Q: A patch on a protein's surface can be oily in the middle and ringed with positive charge. How does a binder satisfy both? The case here is bacterial ribosomal protein uS8, which binds ribosomal RNA, and the binder is a nanobody.
Target, uS8 (possibly one domain of it): MYTDPIADYLTRIRNANSAGHRVVEIPSSNLKKDMTKILFDQGYILSYKFEDNSVQGTIKIALKYDKLTKEPVIKRLKRVSTPGLRKYVGKDELPRVLNGLGIAIVSTSHGVMTSKQAKLESVGGEVLCYVY
Starting nanobody, the first parent sequence: EVQLQASGGGLVQAGGSLRLSCAASGSISTFGEMAWYRQSPGKERELVAKSFGRKIHVADSVKGRFTISNDAAKNTVDLQMNSLKPEDTAVYYCNADYLDSSDDDWGIYDVWGQGTQVTVSS

Predicted complex (target, then binder):
Amino acid sequence: MYTDPIADYLTRIRNANSAGHRVVEIPSSNLKKDMTKILFDQGYILSYKFEDNSVQGTIKIALKYDKLTKEPVIKRLKRVSTPGLRKYVGKDELPRVLNGLGIAIVSTSHGVMTSKQAKLESVGGEVLCYVY
Amino acid sequence: EVQLQASGGGLVQAGGSLRLSCAASGSISTFGEMAWYRQSPGKERELVAKSFGRKIHVADSVKGRFTISNDAAKNTVDLQMNSLKPEDTAVYYCNADYLDSSDDDWGIYDVWGQGTQVTVSS
Repeated sequence: MYTDPIADYLTRIRNANSAGHRVVEIPSSNLKKDMTKILFDQGYILSYKFEDNSVQGTIKIALKYDKLTKEPVIKRLKRVSTPGLRKYVGKDELPRVLNGLGIAIVSTSHGVMTSKQAKLESVGGEVLCYVY
Repeated sequence: EVQLQASGGGLVQAGGSLRLSCAASGSISTFGEMAWYRQSPGKERELVAKSFGRKIHVADSVKGRFTISNDAAKNTVDLQMNSLKPEDTAVYYCNADYLDSSDDDWGIYDVWGQGTQVTVSS
């Protein structure tokens, strides 16, 4: 079994969404904070907070649901690069999720960003996850 | 307690314009997503437009004709409706997510305004 803090991050969000929870709390890290900002900027979550209430800190995420159907806005979270099988792509191999309807989050030398932004900056990197 | 008050509805001829305004009563510390929905008689309520930060979504049926905007200083969300058609006739409802961060946990509230009637004559 491999330790995968990003898989844990995604699983906590997925489980909270499935349970209909309004807020999920996740142990903080800089990478998780960067991913959280992307989820917010892309409209997948309602809000977030970073609390320095311990050495590690906590990320609080206000989850977003459709007002009419009550279904989660996040339809799927798929872990891509894992400790057991890393997935790196060059700038010309950056993935396009659901023909642009979803996103891929990529860790690059220019920072953590969407696949679309990485293409604009002409960098490749490690594909962390898909969100749709 | 935060309440939303919709205004600006009325009767207008096809091709005309209306501007709906949704004002929040009381103090709002954080707005999340703000939206306009509509409901015609005998039909289900449907999304017209929504705004979340700088991101805007407008339903396909009104794309190019309706524009949503907000004014954080006035605590309002407005819907500019141009090139109105008879099929736009409906009761229009404003909606907002309100995030009260005054305690350790968010108070997250789904707030709906009372509707305002829009009638478009041919």

A: It has to bury greasy side chains without stranding the lysines around them. On the target, Val23, Leu46, Ile61 and Ala62 offer oily surface, Lys49, Lys60, Lys64 and Lys67 bring positive charge, and Phe40 and Asp41 form a separate edge. In the starting model, the binder's Trp106 covers the oily strands, Asp97 and Asp110 pair with the target's Lys67, Asp105 pairs with Lys60, and Phe52 and Lys55 sit near Phe40 and Asp41. Residues are numbered sequentially along each chain. Structures and outcomes alike are computed, not measured: each verdict on binding rests on how a structure prediction model scored the interface. The parent sequence is always the best design so far.

Q: Step one puts aspartate in place of Trp106 and tryptophan in place of Ile108, both in CDR3. Trp106 spreads over the target's Val23, Ile61, Ala62 and the lysines beside them; Ile108 rests on Arg22. What happens?

A: Predicted binding is far weaker, so the parent sequence stays. The model finds no placement it trusts, leaving no new contacts to read. A likely factor is that a small, charged aspartate cannot replace a broad aromatic ring on an oily surface.

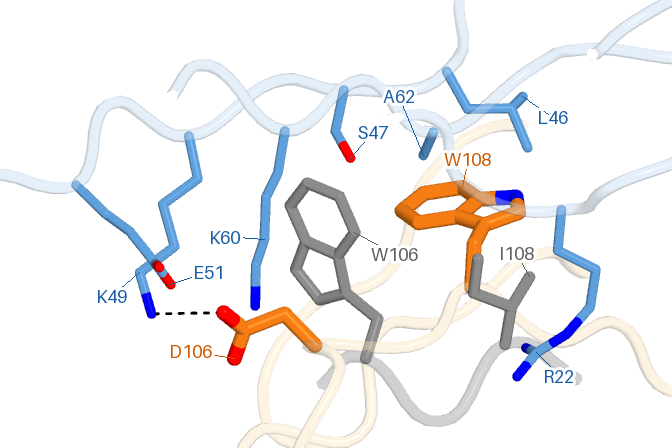
Aspartate in place of Trp106 and tryptophan in place of Ile108, with old side chains gray, new ones orange and target residues blue, including Arg22, Lys49, Lys60 and Ala62. These views use one predicted model apiece and draw its polar contacts as dashes; the text goes by what most predictions agree on, which may be fewer bonds.

Q: Step two has three swaps: arginine in place of Lys55 in CDR2, and tyrosine in place of Leu99 and valine in place of Asp110 in CDR3. Lys55 bonds to the backbone of the target's Asp41, Leu99 touches Leu46, and Asp110 pairs with Lys67.

A: Again predicted binding is far weaker, and the parent sequence is kept. With no reliable pose, the three effects can't be separated. Valine does remove a negative charge facing Lys67, which probably doesn't help.

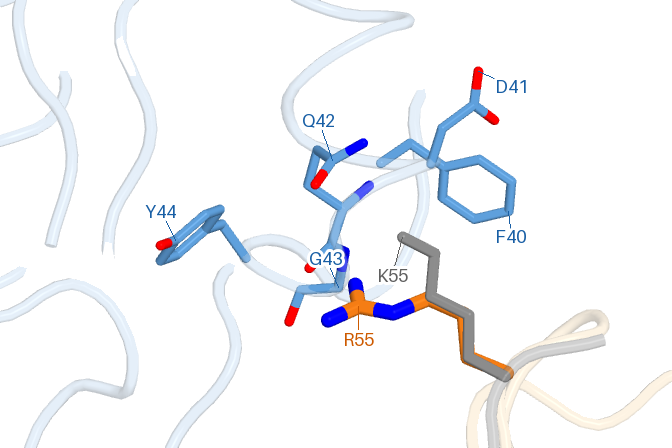
Arginine in place of Lys55, laid onto the earlier design's pose, near the target's Phe40, Asp41 and Gln42.

Q: In step three, leucine goes in place of Asp97, threonine in place of Ser101 and tyrosine in place of Asp110. Both aspartates form salt bridges with the target's Lys67, and Asp97 also lies against Leu46. Ser101 has no steady contact.

A: The drop in predicted binding is large, and nothing is carried forward. The pose is too uncertain to yield contacts, but losing two negative charges opposite one lysine is a plausible cause.

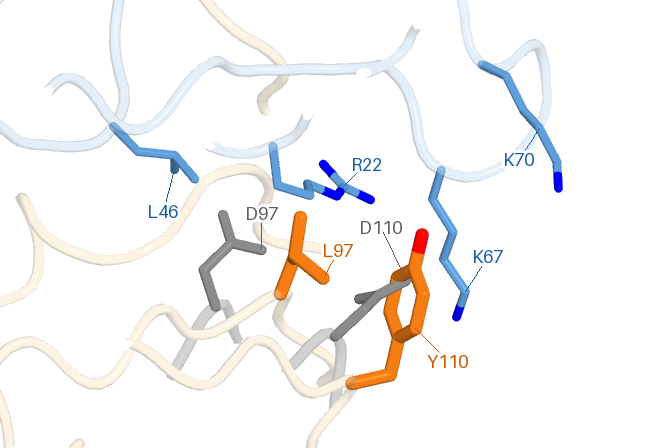
Leucine in place of Asp97 and tyrosine in place of Asp110, near the target's Leu46 and Lys67.

Q: Step four combines histidine in place of Lys55 with tryptophan in place of Asp103. Lys55 still holds the target's Asp41 backbone and lies against Gln42, while Asp103 only grazes Lys49.

A: Predicted binding is stronger, and both swaps enter the parent sequence. His55 keeps the contacts Lys55 had. Trp103 now covers the oily strands from Val23 to Ala62, while Trp106 loses its packing on Val23. The added aromatic surface may explain the gain, though the swaps aren't tested apart.

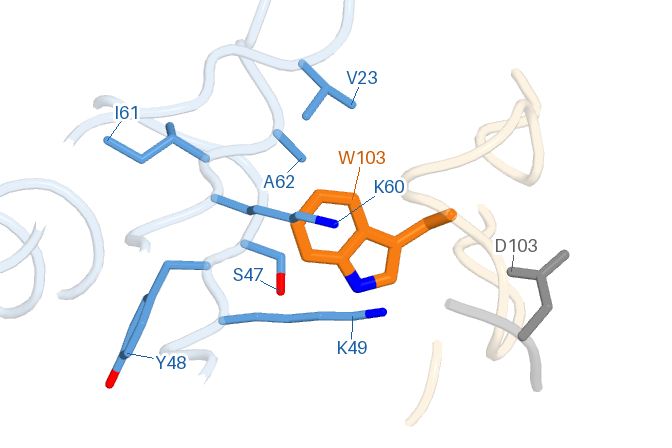
Tryptophan in place of Asp103, with the old binder laid onto the new pose, beside the target's Val23, Lys49, Lys60, Ile61 and Ala62.

Q: Step five places asparagine at Gly53 in CDR2 and tyrosine at Ser101. Gly53 touches nothing steadily; Ser101 bonds through its backbone to the target's Lys49.

A: This comes out weaker in predicted binding, so the parent sequence is unchanged. Yet Asn53 gains a side-chain bond to the backbone of Phe40, and Tyr101 bonds to Ser47. Meanwhile Trp103 loses Val23 and Ser47, and His55 loses its packing on Asp41. Perhaps the bulkier side chains disturb contacts that were already working.

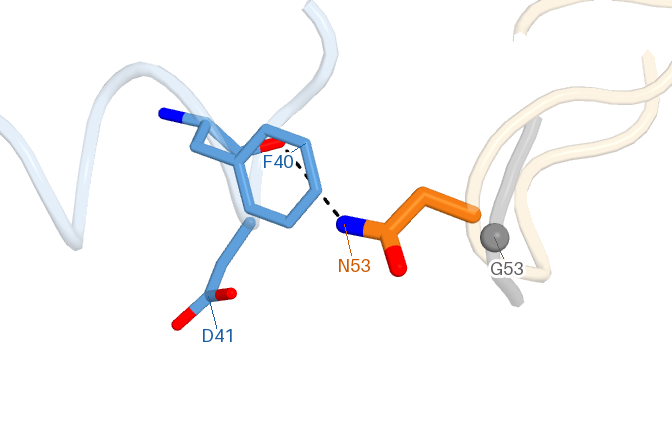
Asparagine in place of Gly53, near the target's Phe40 and Asp41.

Q: Step six swaps tryptophan in for Asp97 and isoleucine in for Trp103. Asp97 has its salt bridge to the target's Lys67, and Trp103 covers the oily strands.

A: Predicted binding is far weaker, and the parent sequence stands. No dependable pose comes back. Asp97's charge is gone, which probably leaves Lys67 less well answered, but the smaller side chain at 103 could matter too.

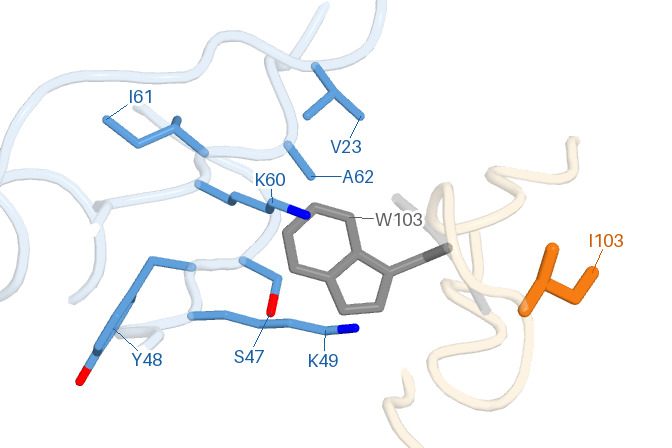
Isoleucine in place of Trp103, laid onto the earlier design's pose, beside the target's Val23, Tyr48, Ile61 and Ala62.

Q: Step seven is arginine in place of Ser101 and threonine in place of Ile108. Ser101 makes its backbone bond to the target's Lys49; Ile108 makes one to Arg22 and also packs against it.

A: Far weaker predicted binding, so neither swap is kept. Arg101 finds no steady partner, and Thr108 keeps the backbone bond but loses the packing. Threonine is more polar than isoleucine, a likely drawback here, and adding positive charge near lysines may also cost something.

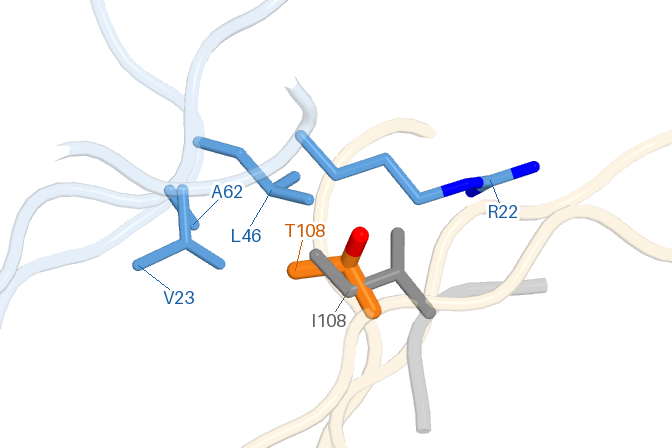
Threonine in place of Ile108, near the target's Arg22, Val23, Leu46 and Ala62.

Q: Step eight changes three residues: histidine for Phe52, serine for Trp103 and leucine for Trp106. Phe52 packs on the target's Phe40, Gly43 and Leu46; Trp103 covers the strands; Trp106 only brushes Arg22.

A: Predicted binding is weaker, and the parent sequence remains. His52 picks up a bond to Lys64, and Leu106 moves onto Val23, Lys49, Lys60 and Ala62, but Ser103 touches nothing steadily. A leucine probably covers less of the patch than the tryptophan it stands in for.

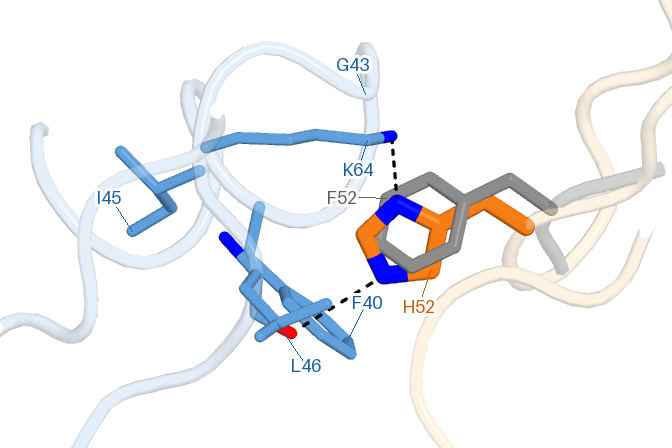
Histidine in place of Phe52, near the target's Phe40, Gly43, Leu46 and Lys64.

Q: Step nine sets arginine in place of His55 and valine in place of Ile108. His55 bonds to the backbone of the target's Asp41, and Ile108 has its backbone bond and packing at Arg22.

A: The prediction is weaker binding, with no change to the parent sequence. Arg55 bonds to the backbone of Phe40 instead and comes close to Lys64. Val108 packs on Arg22 and Val23 but loses the backbone bond. Repulsion between Arg55 and Lys64 is a reasonable suspect, though Val108 may contribute.

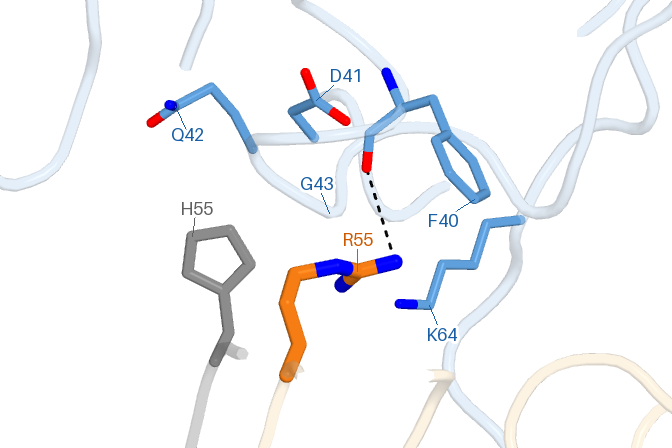
Arginine in place of His55, near the target's Phe40, Asp41, Gln42 and Lys64.

Q: Step ten brings tryptophan in place of Phe52, glutamine in place of Trp103 and asparagine in place of Asp110. Phe52 packs on the target's Phe40, Gly43 and Leu46, Trp103 covers the strands, and Asp110 pairs with Lys67.

A: Predicted binding is stronger, and all three swaps join the parent sequence. The whole pose shifts. Trp52 keeps Phe40 and Gly43 and adds a side-chain bond to Phe40's backbone. Gln103 has no steady contact, but Trp106 now covers the strands. Asn110 still packs on Lys67, while Glu33 gains a salt bridge to it. The larger aromatic at 52 may help, but the credit can't be divided.

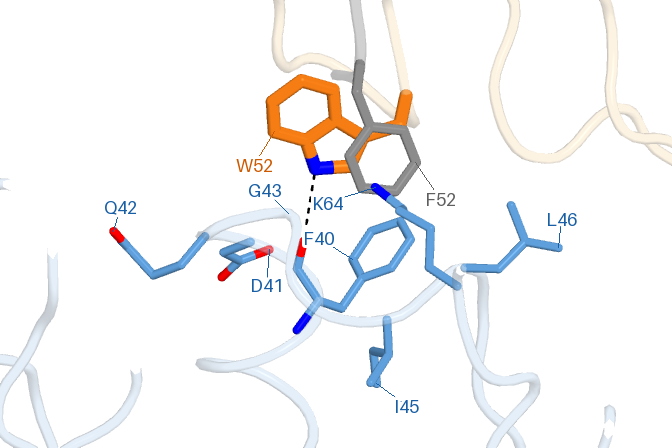
Tryptophan in place of Phe52, near the target's Phe40, Asp41, Gly43, Leu46 and Lys64.

Q: Step eleven puts leucine in place of Gly32 in CDR1 and lysine in place of Asn110. Gly32 just grazes the target's Leu46; Asn110 packs on Lys67.

A: Predicted binding is far weaker, and the parent sequence holds. The model settles on no clear pose. Lys110 would place positive charge near Lys67, a probable penalty, but Leu32 may share the blame.

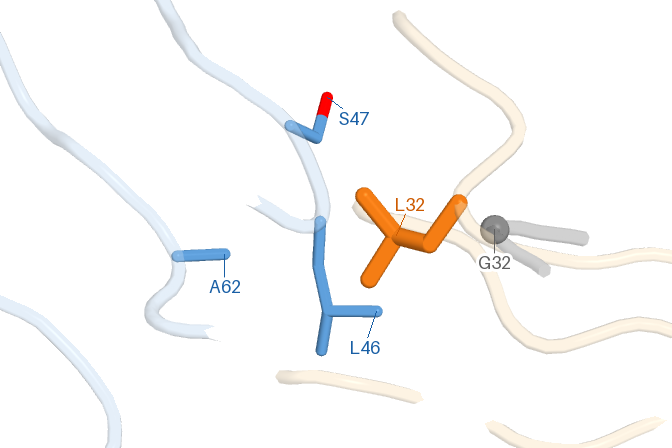
Leucine in place of Gly32, near the target's Leu46, Ser47 and Ala62.

Q: Step twelve is arginine in place of Gly107 and aspartate in place of Asn110. Gly107 has no steady contact, and Asn110 packs on the target's Lys67.

A: Predicted binding is about the same, so the parent sequence is retained. Asp110 regains the salt bridge to Lys67, and Asn95 bonds to that lysine too, but Glu33 loses its own salt bridge there and Trp112 loses Leu68. The charge pairing seems to be traded rather than added.

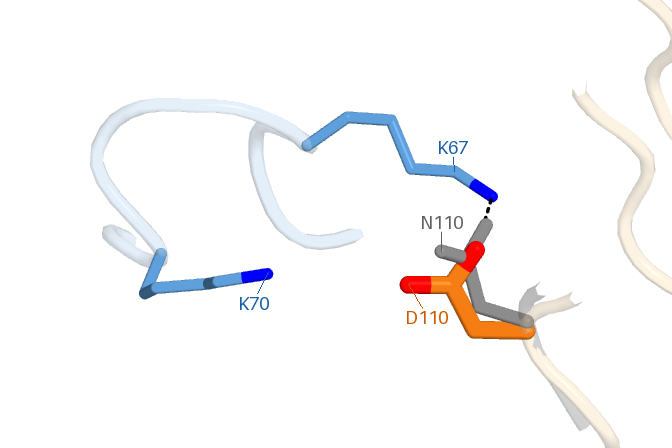
Aspartate in place of Asn110, near the target's Lys67 and Lys70.

Q: Step thirteen tries histidine in place of Trp52 and tyrosine in place of Ser101. Trp52 packs on the target's Phe40 and Gly43 and bonds to Phe40's backbone; Ser101 has no steady contact in this parent.

A: Predicted binding falls a long way, and neither swap is kept. His52 gains bonds to Lys64 and to Leu46's backbone, yet His55 loses its bond to Asp41. Tyr101 scarcely reaches Ser47. Histidine's smaller, more polar ring is perhaps a poorer match than tryptophan, despite the extra bonds.

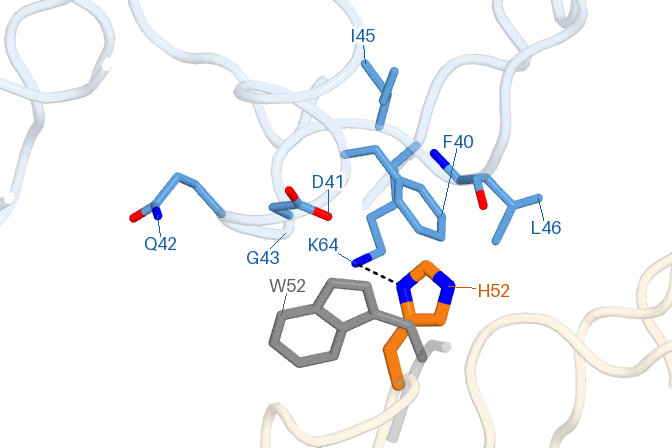
Histidine in place of Trp52, near the target's Phe40, Asp41, Leu46 and Lys64.

Q: Step fourteen has histidine for Trp52 again, now with leucine for Trp106 and valine for Ile108. Trp52 holds the target's Phe40 edge, Trp106 covers the strands, and Ile108 packs on Arg22 and Ala62.

A: Far weaker again in predicted binding, and the parent sequence stays. No trustworthy pose emerges. All three swaps shrink a side chain, so lost oily contact is the likeliest reading.

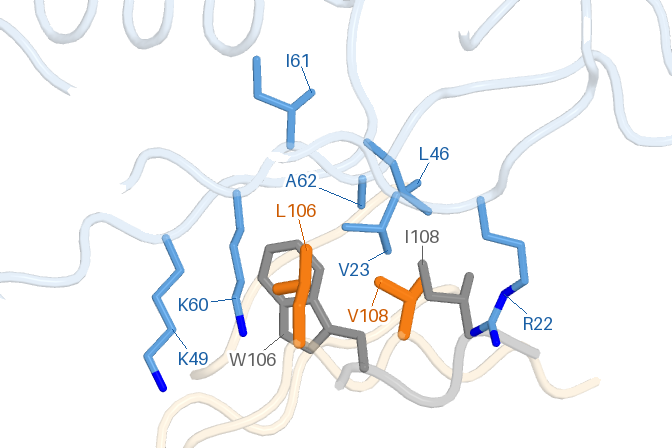
Leucine in place of Trp106 and valine in place of Ile108, near the target's Arg22, Val23, Lys60, Ile61 and Ala62.

Q: Step fifteen pairs asparagine in place of Asp105 with tyrosine in place of Trp106. Asp105 forms a salt bridge with the target's Lys60, though it also lies near the like-charged Glu25. Trp106 covers the strands.

A: Predicted binding is far weaker, with nothing carried forward. Without a firm pose, the two can't be told apart. Asparagine lacks the charge to pair with Lys60, and tyrosine is smaller and more polar than tryptophan; either could hurt.

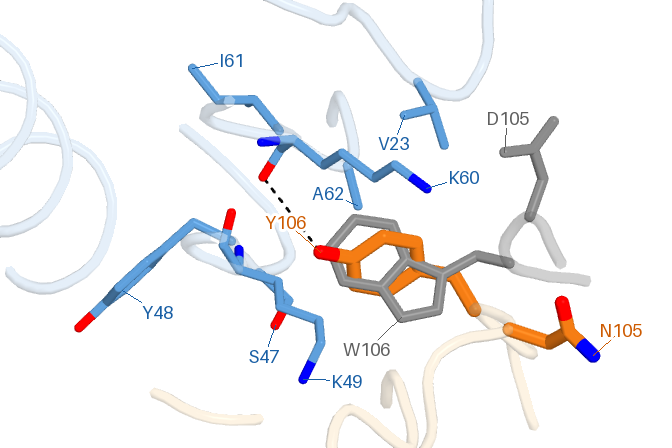
Tyrosine in place of Trp106 and asparagine in place of Asp105, near the target's Val23, Lys49, Lys60 and Ile61.

Q: Step sixteen puts aspartate in place of Asn95 and leucine in place of Ile108. Asn95 packs on the target's Lys67; Ile108 has its backbone bond to Arg22 and packs on Arg22 and Ala62.

A: Predicted binding is far weaker, and the parent sequence is unchanged. Asp95 does form a salt bridge to Lys67, and Leu108 keeps the backbone bond but loses its steady packing. Those contacts don't fully explain so large a drop.

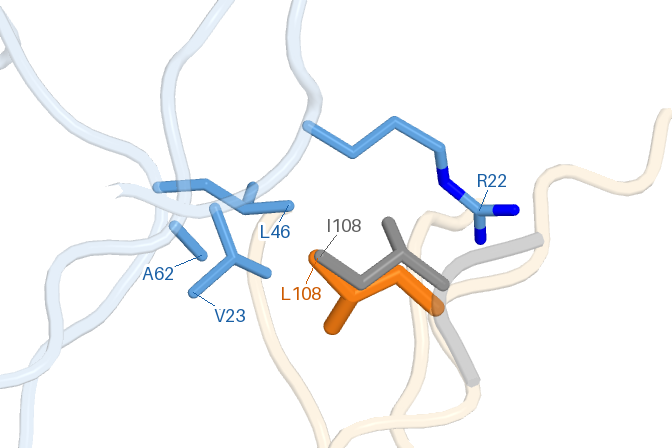
Leucine in place of Ile108, near the target's Arg22, Val23, Leu46 and Ala62.

Q: Which design is best overall, and how does it compare with the start?

A: It is the parent sequence set at step ten, carrying Trp52, His55, Gln103 and Asn110. Its predicted binding is far stronger than the starting design's, and the model is moderately confident in the interface. Whether it really binds is unknown.
Best design: EVQLQASGGGLVQAGGSLRLSCAASGSISTFGEMAWYRQSPGKERELVAKSWGRHIHVADSVKGRFTISNDAAKNTVDLQMNSLKPEDTAVYYCNADYLDSSQDDWGIYNVWGQGTQVTVSS

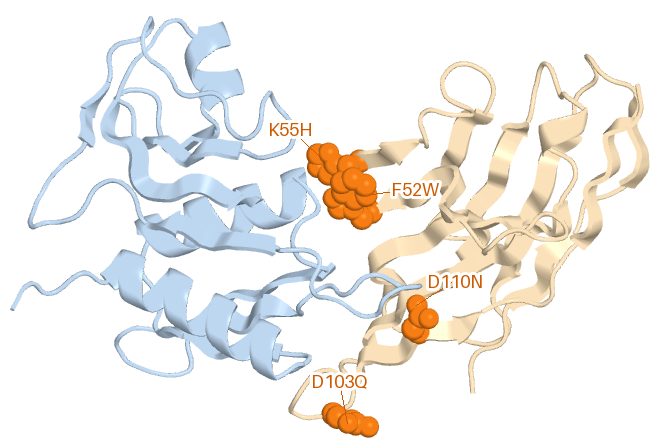
The whole final complex, target pale blue and binder pale orange, with the side chains that differ from the start as orange spheres.

Q: So what does this target want from a binder?

A: The predictions favor one broad aromatic on the oily strands around Val23, Ile61 and Ala62. Trp106 fills that role in the best design, and aspartate, leucine and tyrosine there all appear in weaker designs. Once it is in place, position 103 seems able to go without contact. At 52, a large aromatic suits the Phe40 edge; histidine does worse both times it replaces tryptophan, and once when it replaces phenylalanine. At 55, histidine beside Asp41 looks better than arginine. At 108, isoleucine is favored over every substitute tried.

The lysines want acids, in measure. Asp97 facing Lys67 and Asp105 facing Lys60 look worth keeping, since every design that loses either is predicted weaker. Position 110 accepts asparagine or aspartate, but lysine, valine and tyrosine there go with large losses. More charge isn't automatically better, as Asp95 shows. What to avoid is added positive charge near the lysines, small or polar replacements on the oily patch, and bulk at 101, where no swap has helped. Nearly all of this comes from swaps made together, so each position's share remains a tentative inference.